# Fitting a minibinder to a strand edge and its neighboring helices

An exposed β-strand offers backbone hydrogen bonds to any partner that can line up beside it, but those bonds say little about which side chains belong there. On this target, an AsnC family transcriptional regulator from Paenibacillus, the strand runs beside a helical surface where greasy and charged residues mingle. A binder has to suit both.

The target sequence: MLDSIDNHILQRLAQNSRISYTDLAKEVGLSGVAVKERIDKLVNQGIIEQFSIVVNAEKLGKKISAYLELEVEPAHLNTIVEELKANEQVAVLYEMTGACLLHVHILVEDMDQMEQFMHESIYALTGILRVENQILLKRHKNQDGLNI

The starting design, a 93-residue minibinder: GSRILRIIRSAYRAAARLIRNRAARRAALRKWARAEPRLEEAIEAGDLFTFEAEFVDENNGVEVYLEVESDDDDDDDITYTVRTRMRRLPRRR

Folding the sequences together gives this model.
């Protein structure tokens, strides 16, 4: 059960997860140790699932972002999901509830790597019935950059 | 534009690669060779267009559809959507 202090902690971490336990403790009237214990409890309970970062994939050399929709045979769903979860070029994988439909986001360096990924990691999978992929591109008149 | 054209070319060639019939694949590449200069001109001029291609390999049981659409934004931008759909036909063996 969450109290008002727990809710304040969650709100502040959502705004800035690098806030110090000391600063957070001052805001809620607790010791830094007490704040740490509350945060550990929230993690143990699964209320805080993970701490993570958002990165700029293009600055890491991943210049192509594509969205895939895969229709798969039910008998192969689990195997396909496990293979895609292990693939480093797959950034996000969603399984649609009640359907054998996967939404996949991939990040690759260029179109050559995109083609290789599609043939070796998608089309080669047993149980793929249909694949749609979509790439959105925007042309900027002022040439400020390659992306949105 | 040359980045946009390169992506479209790569998507087209990737779709054609799924077609194992040599004559059909060669015909598809010839159609691309005829289309490419017109797409390049439209992209450079900022003209809106739609480009479609269908690829069928009945013996291999594969259908592929490629669609490229451009759309005018409110500002100075043009959005290009490159869609590829591959579908496996049911096998009868």
């Amino acid at each position: 059960m969450l109290d008002s202090i727990d809710n304040h902690i969650l709100q502040r971490l959502a705004q800035n997860s690098r806030i110090s336990y000391t600063d957070l403790a001052k805001e809620v009237g607790l010791s830094g140790v007490a704040v740490k214990e509350r945060i550990d409890k929230l993690v143990n309970q699964g209320i805080i699932e993970q701490f993570s970062i958002v990165v700029n994939a293009e600055k890491l050399g991943k210049k192509i972002s594509a969205y895939l929709e895969l229709e798969v045979e039910p008998a192969h769903l689990n195997t396909i999901v496990e293979e895609l979860k292990a693939n480093e070029q797959v950034a996000v994988l969603y399984e649609m509830t009640g359907a054998c439909l996967l939404h996949v986001h991939i990040l690759v360096e260029d179109m050559d790597q995109m083609e290789q990924f599609m043939h070796e990691s998608i089309y080669a999978l047993t149980g793929i019935l249909r694949v749609e992929n979509q790439i959105l591109l925007k042309r900027h008149k002022n040439q400020d950059g390659l992306n949105i | 534009g040359s980045r946009i054209l390169r992506i479209i070319r790569s998507a087209y060639r990737a779709a054609a690669r799924l077609i194992r019939n040599r004559a059909a694949r060669r015909a598809a590449l010839r159609k691309w060779a005829r289309a490419e200069p017109r797409l390049e001109e439209a992209i450079e001029a900022g003209d809106l267009f739609t480009f479609e291609a269908e690829f069928v390999d009945e013996n291999n049981g594969v259908e592929v559809y490629l669609e490229v659409e451009s759309d005018d934004d409110d500002d100075d931008d043009i959005t290009y959507t490159v869609r590829t759909r591959m579908r496996r036909l049911p096998r009868r063996r």

The binder's third strand pairs with the target's backbone from L129 to R139, while its first helix lies against target M111, E115, H119 and Y123. Each variant mutates the best design so far, the incumbent, and is compared with it. All structures and binding effects here are computed, not measured.

## 1. What does R17M + V82I do?

Binder R17, in the first helix, forms a salt bridge with target E115 and leans on H119. Binder V82, in the third strand, pairs with target I135 through its backbone.

Predicted binding is about unchanged, so the starting design stays. M17 loses the salt bridge and only grazes H119, while I82 keeps the pairing. The bridge may be dispensable, unless the two mutations offset each other.

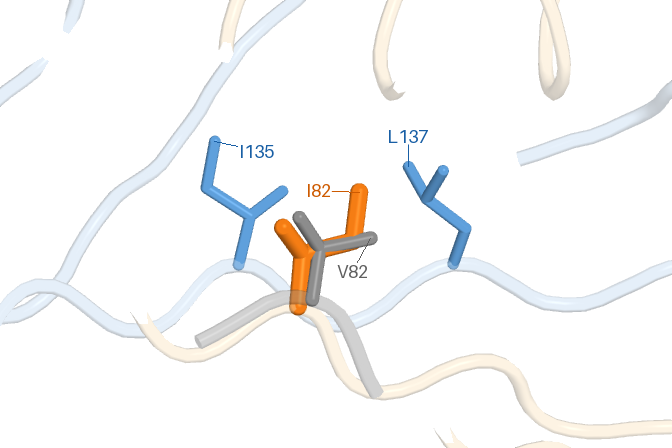
V82I near target I135 and L137, with the old side chain gray, the new one orange and target residues blue. The close-ups each come from a single predicted structure, whose polar contacts are dashed; some don't hold up in repeat predictions, and the text doesn't count them.

## 2. How does I43V fare?

I43, in the binder's second helix, makes a backbone hydrogen bond to target R139.

The variant is predicted to bind more weakly and is dropped. V43 has no lasting contact with the target, and binder T81 loses touch with target L136. Valine has the same backbone, so isoleucine's extra carbon may help hold this helix in position.

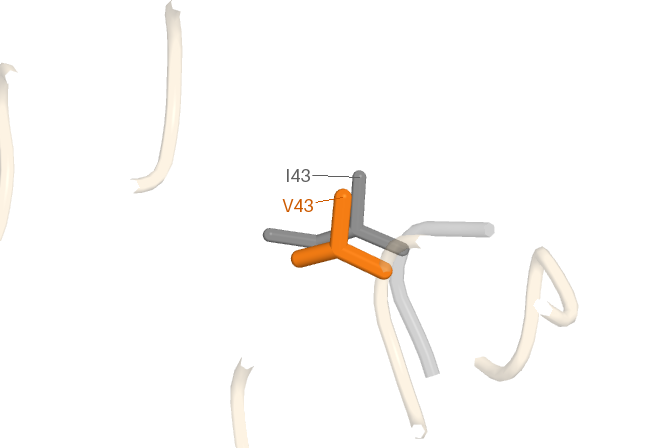
I43V, with no target residue near enough to draw.

## 3. What happens with R85S?

R85, on the binder's pairing strand, rests against target E132 and forms a salt bridge with it.

The predicted effect is neutral, and the incumbent stands. S85 hydrogen-bonds to E132, so a small polar group seems to serve as well as the charge.

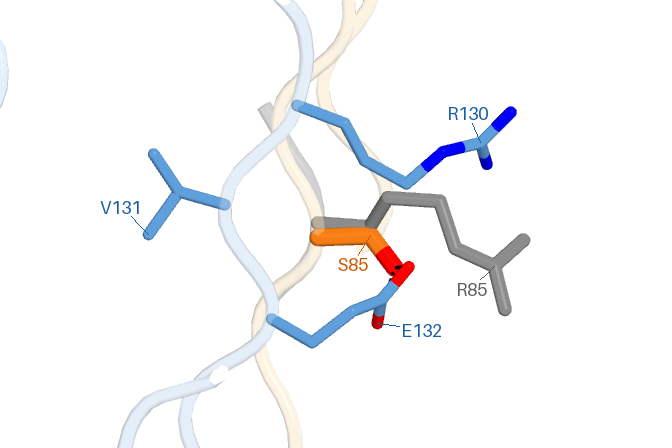
R85S beside target R130, V131 and E132.

## 4. What comes of G46F?

G46 sits in a binder loop and just brushes target R139.

The predicted effect is positive, and this variant becomes the incumbent. F46 lies against target R139 and K141, and binder I4 now reaches R139 too. Arginine and lysine have long hydrocarbon stems beneath their charges, and the ring probably covers surface that glycine leaves bare.

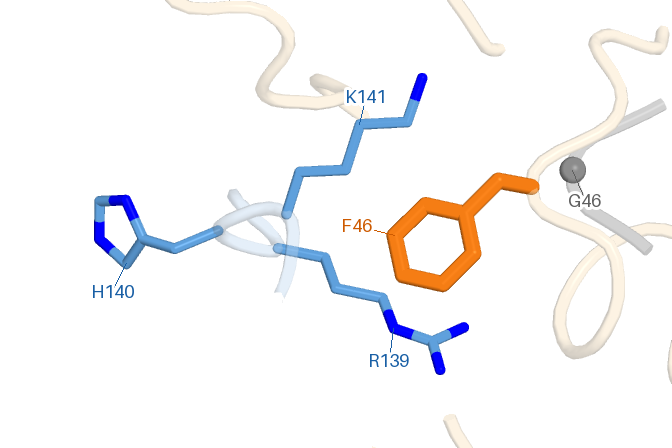
G46F with target R139, H140 and K141.

## 5. How does I7F + R88M compare?

Binder I7, in the first helix, nestles among target I64, M111 and L137. Binder R88, at the strand's end, pairs with target L129 and hydrogen-bonds to the backbone of Y123 and I128.

This is expected to be a much weaker binder, with no reliably modelled complex, and it is discarded. Phenylalanine may crowd the hydrophobic patch, and methionine lacks arginine's side-chain hydrogen-bond donors. Either could be responsible.

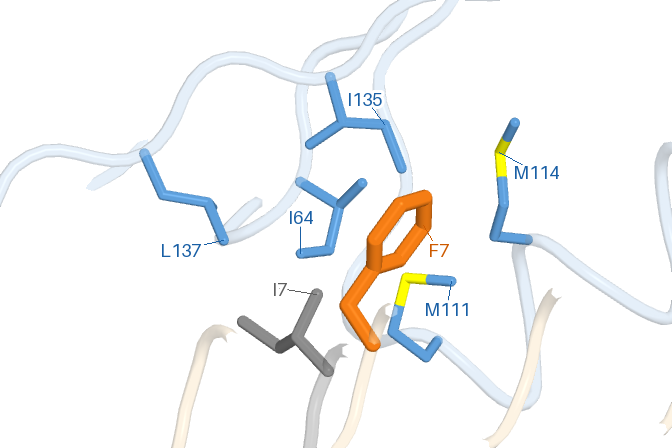
I7F overlaid on the incumbent's pose, among target I64, M111, M114, I135 and L137.

## 6. What about Y80L + R88L?

Binder Y80 pairs with the backbone of target L137, and binder R88 holds the backbone of target Y123, I128 and L129.

The predicted effect is strongly negative, leaving the incumbent in place. No dependable pose emerges. Both hydrophobic replacements for R88 fare badly, which hints that its polar tip matters, though neither comes alone.

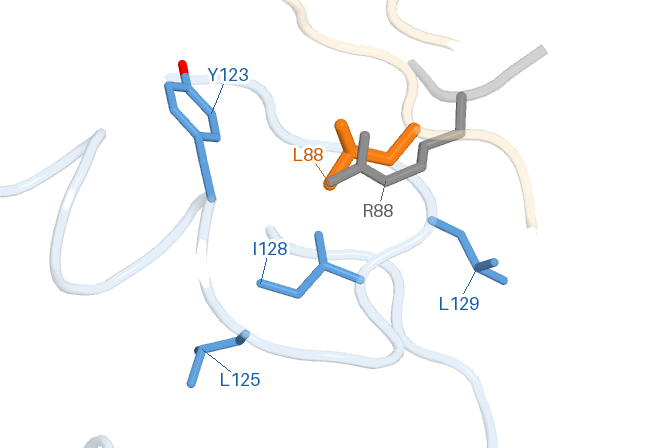
R88L near target Y123, L125, I128 and L129.

## 7. Where does R3F + I4E + R85S lead?

In the binder's first helix, R3 now only skims target K63, and I4 contacts L137 and R139. Binder R85 lies along target R130 and E132.

The variant is predicted to bind more tightly and takes over as incumbent. F3 lightly touches target L137, E4 keeps isoleucine's contacts, and S85 hydrogen-bonds to E132. Binder I7 also gains target I135, and binder Y80 settles against L137.

R85S is neutral alone, which points toward the helix mutations without separating them. Removing a positive charge and adding a negative one plausibly suits the surroundings of target K63 and R139.

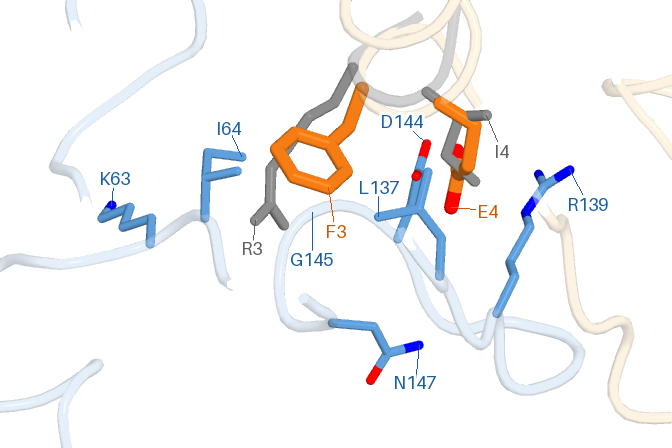
I4E and R3F near target K63, I64, L137 and R139.

## 8. What is the effect of G1E + F3Q + D77T?

Binder G1 and F3 make glancing contact with target R139 and L137, respectively. Binder D77, early in the pairing strand, forms a salt bridge with target K138 and a hydrogen bond with H140.

Predicted binding is far weaker, and the mutations are not kept. The complex cannot be modelled with confidence. Losing D77's charge or F3's ring could contribute, but G1E cannot be ruled out.

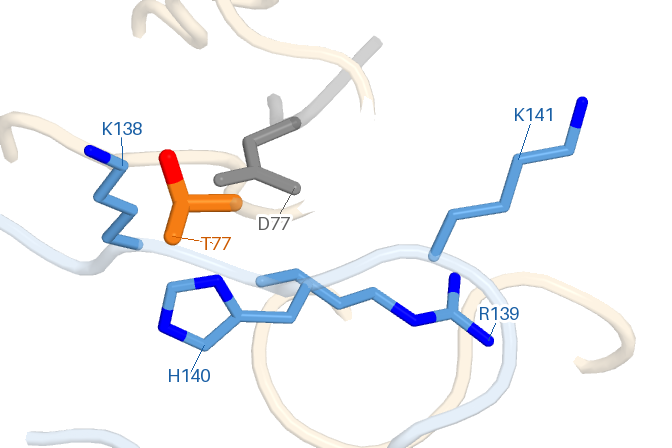
D77T overlaid on the incumbent's pose, beside target K138, R139, H140 and K141.

## 9. How does D73W + V82H turn out?

D73, in the binder's second strand, forms a salt bridge with target K138. Binder V82 pairs with target I135.

The predicted effect is sharply negative, with no trustworthy pose, so the incumbent remains. Tryptophan removes a partner for the lysine, while histidine puts a polar ring beside a greasy residue. Both are plausible costs.

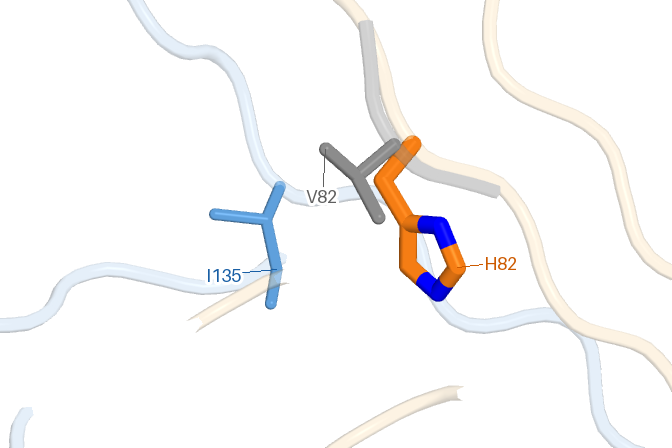
V82H next to target I135.

## 10. What follows from R83G?

R83 sits midway along the binder's pairing strand, in faint contact with target N133 and Q134.

The variant is expected to be a far weaker binder and is set aside. Its placement on the target is uncertain. Such light contacts hardly explain the loss; more likely, glycine's flexibility unsettles the strand.

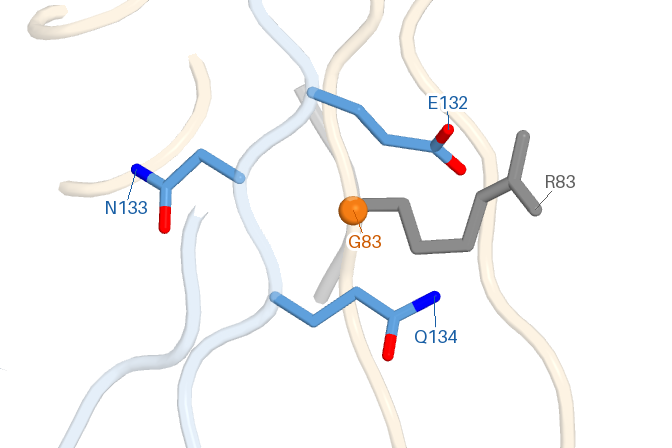
R83G alongside target E132, N133 and Q134.

## 11. What does I7V + A14I change?

Both positions lie in the binder's first helix. I7 touches target M111, I135 and L137, and A14 touches E115.

This variant is expected to be a stronger binder and becomes the incumbent. V7 retains isoleucine's partners, while I14 contacts target M114 as well as E115 and makes a backbone hydrogen bond to H119. Binder F3 now meets target I64, although binder D77 loses its salt bridge and S85 its hydrogen bond.

Trimming one side chain while enlarging another may seat the helix better, but neither mutation can take the credit alone.

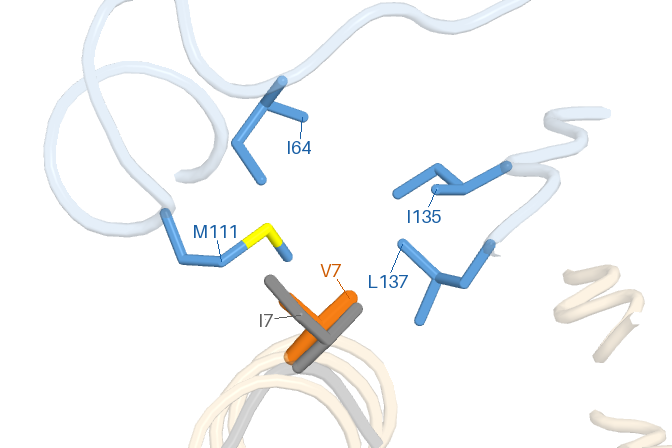
I7V among target I64, M111, I135 and L137.

## 12. How does Y80R perform?

Binder Y80 both pairs with target L137 and rests against it.

It is predicted to bind much more weakly, without a convincing pose, and the incumbent is kept. Arginine brings a positive charge next to a leucine and close to target R139. Together with the Y80L variant, this suggests that the aromatic ring is useful, perhaps for the binder's own fold too.

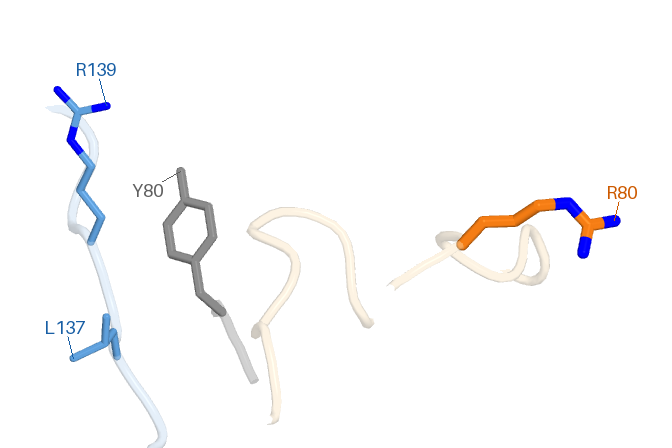
Y80R overlaid on the incumbent's pose, near target L137 and R139.

## 13. What results from F3I + S10W + I78N?

On the binder's first helix, F3 contacts target I64 and S10 contacts M111. Binder I78 pairs with the backbone of target R139.

The predicted effect is large and negative, so nothing carries forward. No reliable binding mode is found. Tryptophan may be too big for serine's space, and asparagine favors strands less than isoleucine does, but the three mutations cannot be disentangled.

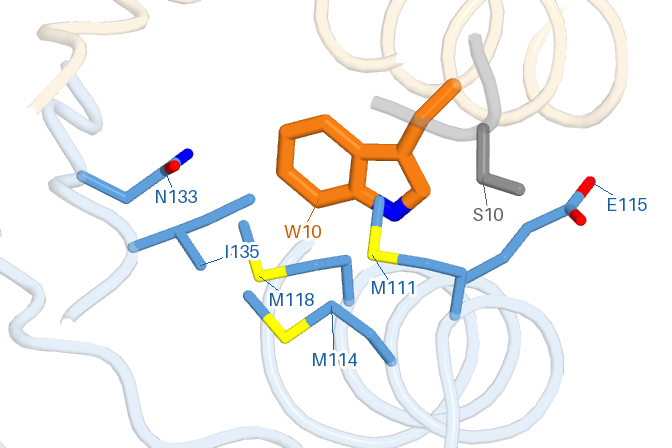
S10W with target M111, M114, E115, M118, N133 and I135.

## 14. What does V7L + R17H + V82Q bring?

Binder V7 sits against target M111, I135 and L137. Binder R17 engages target E115 and H119, and binder V82 pairs with I135.

A much weaker binder is expected, its pose unresolved, and the incumbent holds. Since R17M + V82I gives up the salt bridge without predicted cost, suspicion falls more on leucine's different shape or glutamine's polarity. Neither is tested alone.

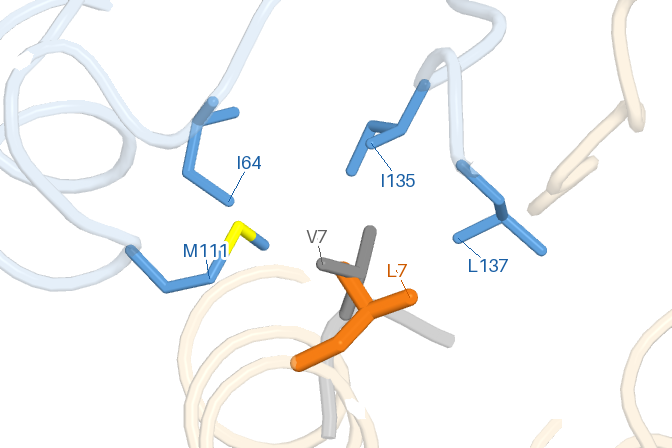
V7L among target I64, M111, I135 and L137.

## 15. And E4M + V82I?

Binder E4 touches target L137 and R139, and binder V82 pairs with target I135.

The variant is predicted to bind far more weakly and is not adopted. M4 and I82 keep those contacts, but the first helix loosens: F3 leaves target I64, V7 leaves I135, and I14 loses its bond to H119. V82I appears harmless in the first variant, so losing the negative charge near R139 is the likelier cause, though the surrounding residues have since changed.

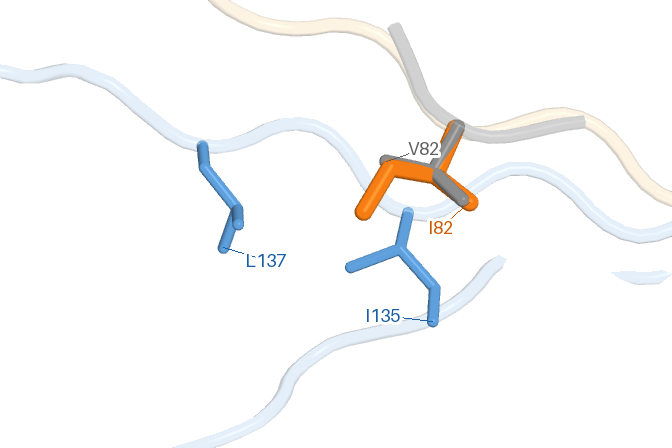
V82I beside target I135 and L137.

## What this target wants

The best design is variant 11, which carries R3F + I4E + I7V + A14I + G46F + R85S. It has a confidently modelled interface and is predicted to bind far more tightly than the start.

Its sequence: GSFELRVIRSAYRIAARLIRNRAARRAALRKWARAEPRLEEAIEAFDLFTFEAEFVDENNGVEVYLEVESDDDDDDDITYTVRTSMRRLPRRR

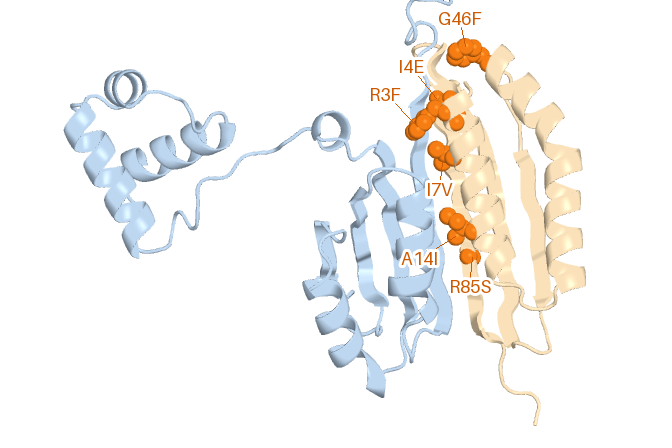
The final complex, with the target pale blue, the binder pale orange and side chains that differ from the start as orange spheres.

The predictions favor an unbroken strand pairing, from binder positions 78, 80, 82, 84, 86 and 88 to target R139 through L129. Along it they favor tyrosine at 80, valine at 82 and arginine at 88, while 85 accepts serine. Glycine at 83 and arginine at 80 are the clearest things to avoid, and polar residues at 82 are suspect.

In the binder's first helix, the favored pattern is F3 against target I64, a compact V7 against M111, I135 and L137, a small S10, and a larger I14 against M114 and E115. Bulk at 7 or 10 looks risky, though that evidence comes from combined mutations.

Around the target's basic stretch from K138 to K141, the predictions favor an aromatic ring at binder position 46, isoleucine over valine at 43 and, less certainly, acidic side chains at 4, 73 and 77.